Q: How can a small binder suit a surface where exposed hydrophobic side chains sit among charges of both signs?

A: That is the problem posed by this Uma2 family endonuclease from Cytophagia. Its site combines an arginine-rich helical region with strands and loops bearing acidic groups, and covering such groups is costly unless they find partners. All structures and outcomes here are computational predictions, not assay results.

Q: The target sequence is: MKTLTIDRSKEWTVDDFLQLEESSTPCELINGELVMSPAPTPFHQNVSSNLNDFLKAEARKSGGIVFFAPIDLYIDRKNVFQPDLVFISAEKKNIITERGIEGIPDLVVEIISPSNIFTDRNRKKRVYQQIGVREYWIVDPANHTLEIYRHDQADADIPHLHVAKEGEVSSTVLTNLKFNLKEIFTFLD

The starting minibinder, our first baseline, is: VEQIHPYIYENEDGEYYIYVNVYVRDENGKAKEYEFYFMPDGKTVIIVYYDDDDEEIIETVQL

In silico complex, binder last:
């Protein structure tokens, strides 16, 4: 088994990231820092799976596509993310390449785990806002919340939608998407 | 202060901390986010925000 060696004393670039072997532990490049995450818990995976079902059903109606982690999103020289879910509209399919996604998706979902709270709520949110991802979703299994940030609004830093425990979730990107938040947090009963 | 969203998290040692994000409007009406981490020791608060040059600021405060 090959061991990944991380040099944390330097700023990483996409060129450095691409030299990593495919069998390496899944990792992200965030503002030049190489970040590795443990495997998700079963609950995290179940939330992702339930949400994928809702997104995928609506994406197919418009000719779009949904990917789920692991998949690389190449943003710039210092940023390669692995979003939990990503939706790409039919008109943007050219950003899908052999390596992953090389462009700006229409909708990105990050599902929080204990190891990535600051990353998802701060650093990735900032980057997604800067590059103009139309909708950025933060899903929090620990607190049973879902937030949607939109970058086509004057108040892009404030969530467009914030739902806790239960309540209707809808999207301006997937305009027919509707579900109750509690449906993604159902687990083992 | 426009919105306050508190969240409870458990760290790797099984200790609870509180994350709060706060949205306030500046003099130009632009929403600014401030993030607070109230650490398990009950004395340490970590504050994260962006300054006027869009630089990430991380401050540690002892209560």
């Amino acid at each position: 088994m090959k061991t990944l060696t991380i040099d944390r004393s330097k700023e990483w670039t996409v060129d450095d990231f691409l030299q990593l072997e495919e069998s390496s532990t899944p990792c992200e490049l965030i503002n030049g820092e190489l970040v590795m995450s443990p495997a998700p818990t079963p609950f995290h995976q179940n939330v992702s799976s339930n949400l994928n079902d809702f997104l995928k059903a609506e994406a197919r109606k418009s000719g779009g596509i949904v990917f789920f982690a692991p998949i690389d999103l190449y943003i710039d020289r210092k940023n390669v993310f692995q979003p939990d879910l990503v939706f790409i509209s039919a008109e943007k399919k050219n950003i899908i390449t052999e390596r992953g996604i090389e462009g700006i998706p229409d909708l990105v979902v990050e599902i929080i785990s204990p190891s990535n709270i600051f990353t998802d709520r701060n650093r990735k949110k900032r980057v997604y806002q800067q590059i103009g991802v139309r909708e950025y979703w933060i899903v929090d299994p620990a607190n049973h919340t879902l937030e949607i940030y939109r970058h086509d609004q004057a108040d892009a830093d404030i969530p467009h939608l914030h739902v806790a425990k239960e309540g209707e979730v809808s999207s301006t990107v997937l305009t027919n998407l509707k579900f109750n938040l509690k449906e993604i947090f159902t687990f083992l009963d | 202060v426009e919105q306050i969203h508190p969240y409870i998290y458990e760290n790797e040692d099984g200790e609870y901390y509180i994350y709060v994000n706060v949205y306030v409007r500046d003099e130009n009406g632009k929403a600014k986010e401030y993030e607070f981490y109230f650490m398990p020791d009950g004395k340490t608060v970590i504050i994260v925000y962006y300054d006027d040059d869009d630089e990430e600021i991380i401050e540690t405060v002892q209560l």

What does the mutation Tyr23Arg do on the binder's second strand?

A: Predicted binding is weaker. The tyrosine hydrogen-bonds to target Tyr149 and lies against the loop of Asp157, Ile158 and Pro159. Arginine yields no reliable bound structure, suggesting that it replaces the ring poorly despite the nearby acids.

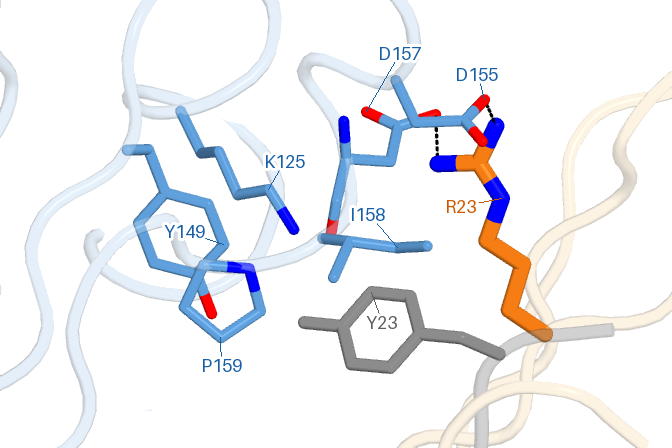
Tyr23Arg, with the old side chain gray, the new one orange, and target residues including Tyr149 and Ile158 blue. Dashes in these pictures mark polar contacts in a single prediction; the text follows the consensus of the predictions, so the two can differ.

Q: And Tyr7Gln, on the first strand?

A: It ranks lower. Tyrosine rests against target Arg121, Asn143 and Thr145 while hydrogen-bonding to Glu147 and His162. The mutant's placement is uncertain, but glutamine probably cannot span all those partners.

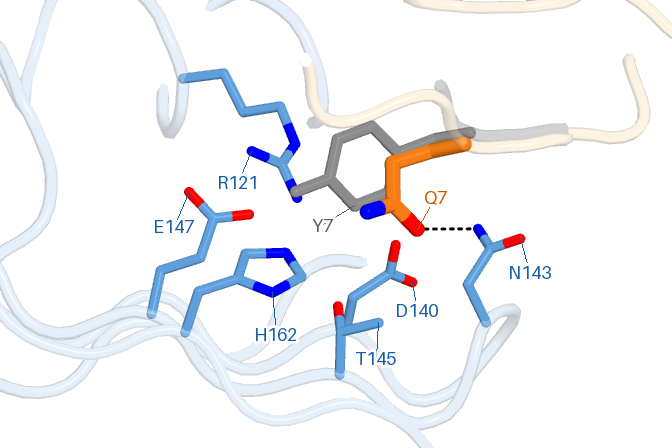
Tyr7Gln among target Arg121, Asn143, Thr145, Glu147 and His162.

Q: What about His5Lys, on the same strand?

A: It is predicted to impair binding. Histidine leans on target His162, whereas the lysine design has no dependable arrangement. A long, positive side chain may be unwelcome here.

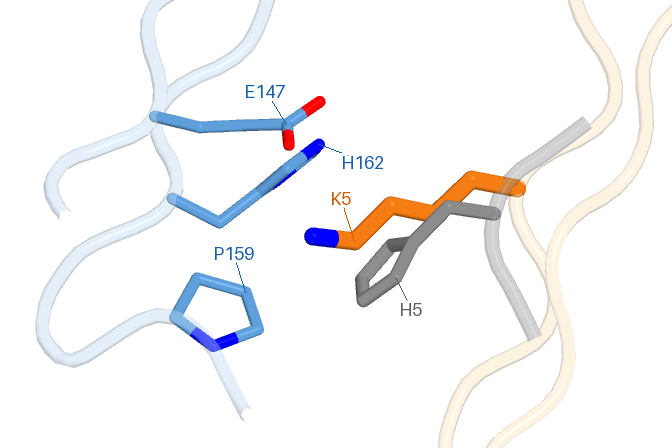
His5Lys near target Glu147, Pro159 and His162.

Q: Suppose Asn21Arg, Glu35Gln and Glu56Leu come together, on strands two, three and five?

A: That design ranks higher and becomes the baseline. Arg21 forms a salt bridge with target Glu147, where asparagine made little contact with the target. Gln35 keeps the hydrogen bond to target Asn122. Position 56 trades a salt bridge with target Arg123 for hydrophobic contact with Phe118, which binder Tyr37 releases. No single mutation can take the credit.

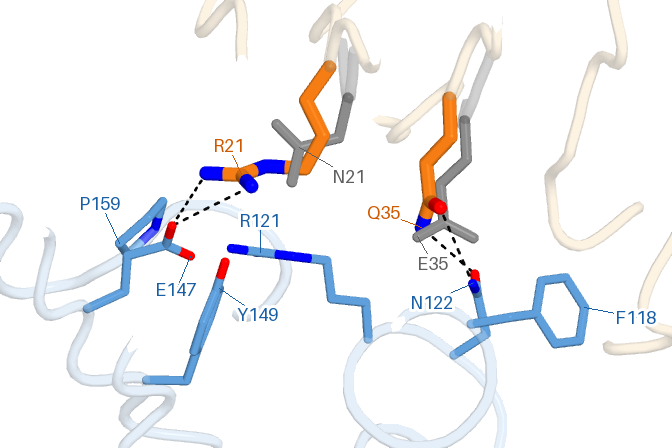
Asn21Arg and Glu35Gln with target Arg121, Asn122 and Glu147.

Q: How does Glu10Trp fare on the first strand?

A: Predicted binding weakens. Both side chains only graze the target, so the large ring gains little. Binder Tyr9 loses its hydrogen bond to target Arg121, though that need not be the cause.

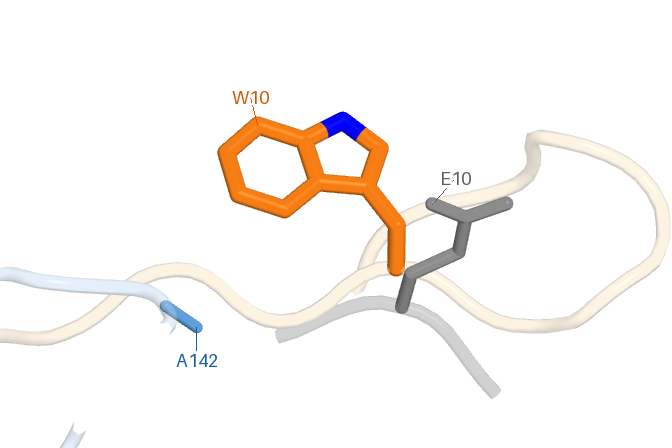
Glu10Trp beside target Ala142.

Q: And His5Gln?

A: It ranks about level, so histidine stays. Contact with target His162 disappears, while binder Arg21 gains a hydrogen bond to target Tyr149. The histidine contact therefore seems dispensable.

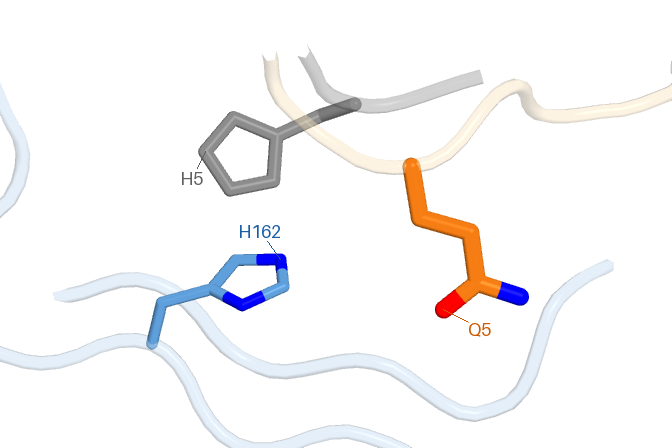
His5Gln beside target His162.

Q: What of Tyr7Lys with Arg25Lys, the latter on strand two?

A: The pair ranks lower. Lys25 preserves the salt bridge to target Asp155. Lys7 pairs with target Glu147 but loses the bond to His162 and brings positive charge near Arg121. Position 7 looks the likelier cause, though it is not isolated.

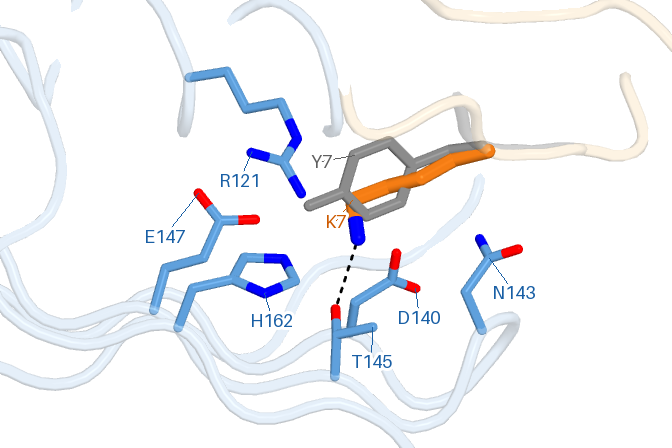
Tyr7Lys among target Arg121, Thr145, Glu147 and His162.

Q: What happens with Tyr19Gln, on the second strand?

A: Predicted binding is stronger, and the baseline takes this mutation. Tyrosine lies against target Arg121, which glutamine hardly reaches. Binder Arg21 now settles against Arg121, and binder Tyr23 regains a hydrogen bond to target Tyr149 that the triple mutation had removed. Losing the ring may give its neighbours room, although binder Tyr9 gives up its bond to Arg121.

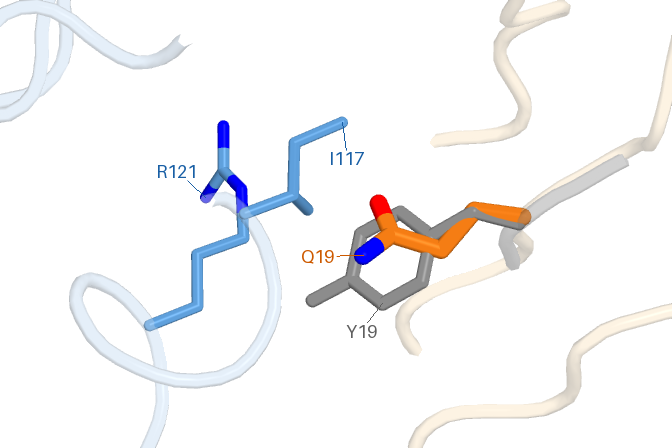
Tyr19Gln near target Ile117 and Arg121.

Q: And His5Ile together with Gln35Glu?

A: That ranks far lower. Ile5 still touches target His162, and Glu35 keeps Asn122 while adding a salt bridge to Arg121. However, binder Leu56 leaves target Phe118, and binder Tyr23 loses target Tyr149 and Asp157. Those losses may outweigh the new charge pair.

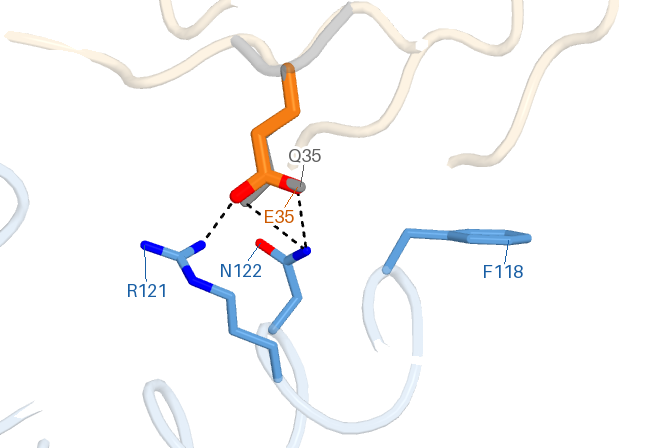
Gln35Glu with target Phe118, Arg121 and Asn122.

Q: What if Gln35Glu comes with Ala31Asn, also on strand three?

A: This combination is predicted to impair binding. Asn31 retains contact with target Ile158 and adds a hydrogen bond to Asp155, while Glu35 still bonds to Asn122. Binder Leu56 again leaves target Phe118, with binder Tyr37 taking over. Suspicion falls on the shared glutamate, without proof.

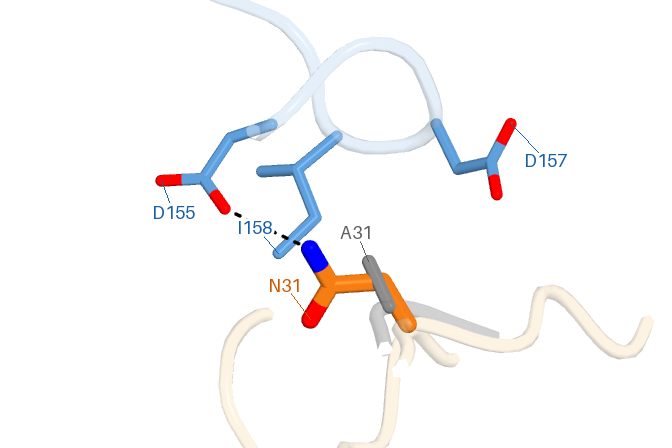
Ala31Asn beside target Asp155, Asp157 and Ile158.

Q: How about Tyr9His, Gln35Ser and Asp54Leu, on strands one, three and five?

A: Predicted binding is weaker. His9 keeps target Ile117 but lacks tyrosine's contacts with Asp140 and Ala142. Ser35 loses target Asn122. Leu54 merely rests against target Arg126, where aspartate forms a salt bridge and also bonds to Gln130. Each mutation removes a polar interaction, so their effects cannot be separated.

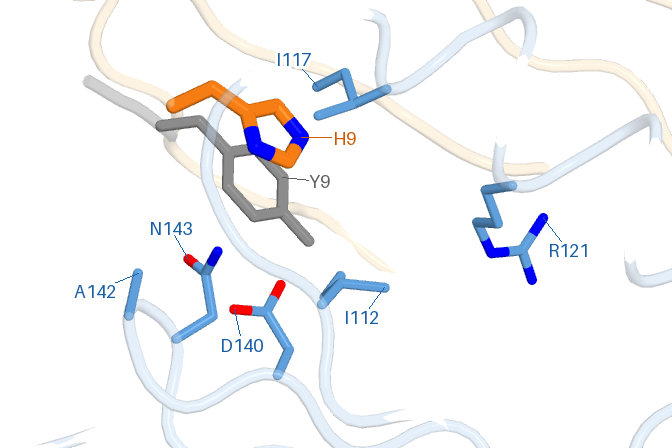
Tyr9His among target Ile117, Asp140 and Ala142.

Q: And Tyr17Val on strand two with Glu33Leu on strand three?

A: The design ranks far lower. Tyr17 only brushes target Ile117, while Glu33 has a salt bridge to target Lys125 that leucine cannot make. Without a trustworthy structure for the mutant, the cause remains open.

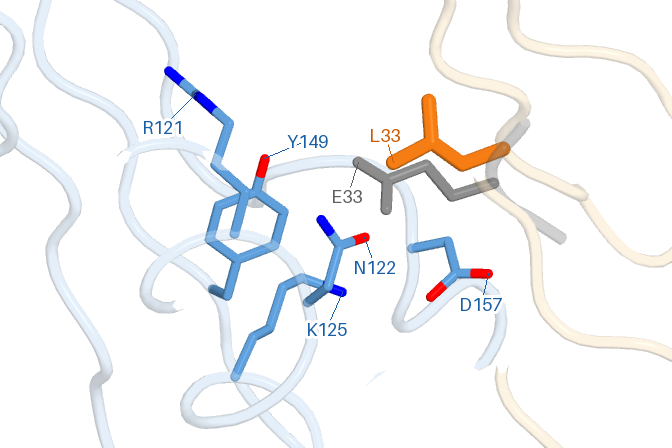
Glu33Leu near target Asn122, Lys125 and Asp157.

Q: What do Tyr23Met and Arg25Asp do together?

A: They are predicted to impair binding severely. Methionine still meets target Asp157 and Ile158 but loses Pro159 and the bond to Tyr149. Asp25 forfeits the salt bridge to target Asp155, and this acidic loop plausibly disfavors another negative charge.

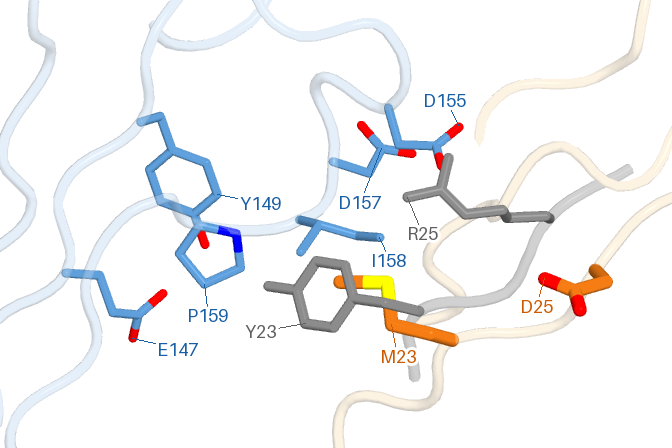
Tyr23Met and Arg25Asp with target Tyr149, Asp155, Asp157, Ile158 and Pro159.

Q: What about reversing a charge with Arg21Glu?

A: It ranks higher and becomes the baseline. Arginine pairs with target Glu147 but sits near the positive Arg121; glutamate pairs with Arg121 and sits near the negative Glu147. Binder Tyr7, Tyr9 and Gln35 also gain contacts with Arg121, suggesting that satisfying this target arginine is the more valuable choice.

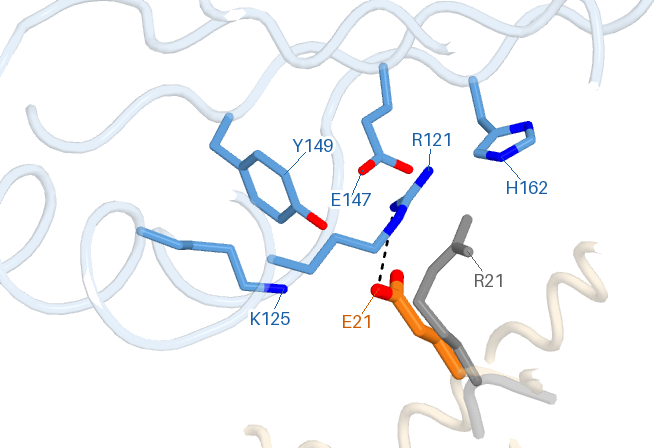
Arg21Glu with target Arg121 and Glu147.

Q: And Ile58Met, on the fifth strand?

A: Predicted binding is essentially unchanged, so isoleucine stays. Methionine lies against target Phe118, which isoleucine scarcely reaches. Perhaps binder Val48 and Leu56 already cover that ring adequately.

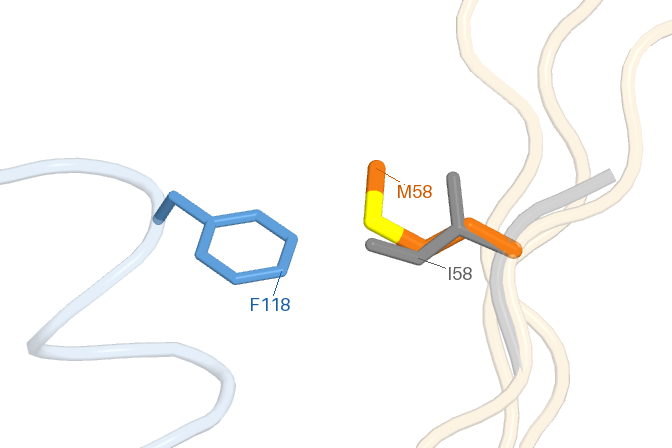
Ile58Met beside target Phe118.

Q: How does Gln3Val do, early in the first strand?

A: It ranks lower. Glutamine touches target Pro159 and hydrogen-bonds to its backbone. Valine holds no lasting contact, presumably because it is shorter and nonpolar.

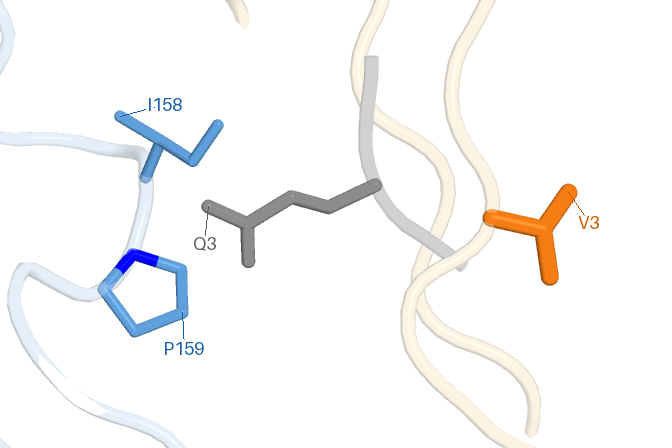
Gln3Val near target Ile158 and Pro159.

Q: And Gln19Ile with Glu33Arg?

A: The pair is predicted to improve binding, and both are kept. Position 19 remains marginal, now skimming target Ile117 instead of Arg121. Arg33 gives up the salt bridge to target Lys125 and sits near that like charge, but hydrogen-bonds to Asn122 and takes over binder Gln35's bond to the Arg121 backbone. Those bonds may compensate, or isoleucine may stabilize its strand; neither mutation is isolated.

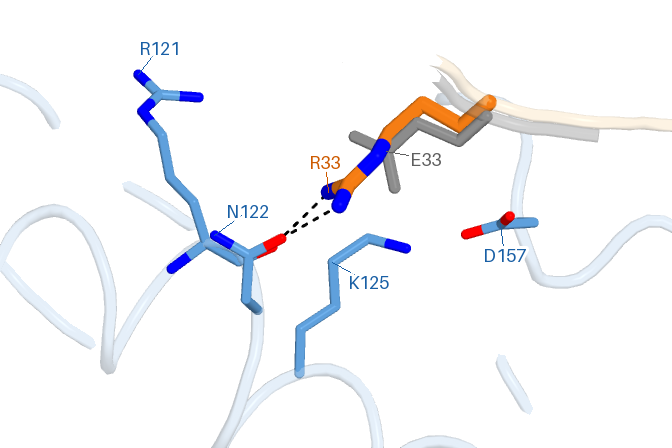
Glu33Arg among target Arg121, Asn122, Lys125 and Asp157.

Q: Which design ranks highest overall?

A: That last one, far above the start. It carries Tyr19Ile, Asn21Glu, Glu33Arg, Glu35Gln and Glu56Leu, and its predicted interface is confident.

Its sequence is: VEQIHPYIYENEDGEYYIIVEVYVRDENGKAKRYQFYFMPDGKTVIIVYYDDDDELIIETVQL

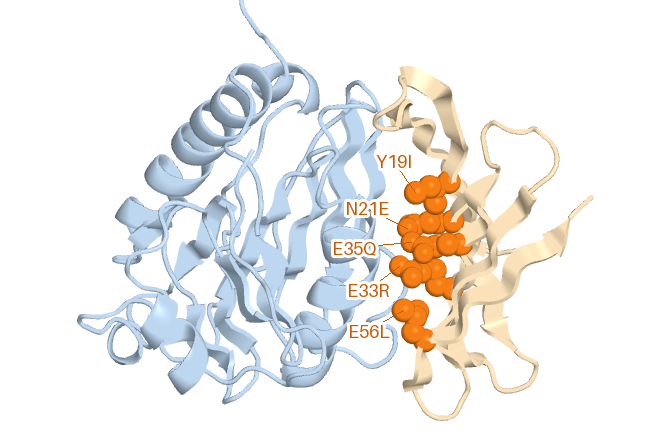
The final complex, with the target pale blue, the binder pale orange, and side chains that differ from the start as orange spheres.

Q: So what does this target want from a binder?

A: The predictions favor tyrosines at binder positions 7 and 23, and probably 9, combining ring contact with hydrogen bonds to the target. They favor Glu21 facing target Arg121 and Gln3 reaching the backbone of target Pro159.

Less directly, combined mutations support a positive residue at 25 for target Asp155, Asp54 for target Arg126, Gln35 and Arg33 for target Asn122, and Leu56 for target Phe118.

The predictions argue against lysine at 5, tryptophan at 10 and tyrosine at 19, and more tentatively against acids at 25 and 35. A new salt bridge is best weighed against the neighbouring contacts it preserves or disturbs.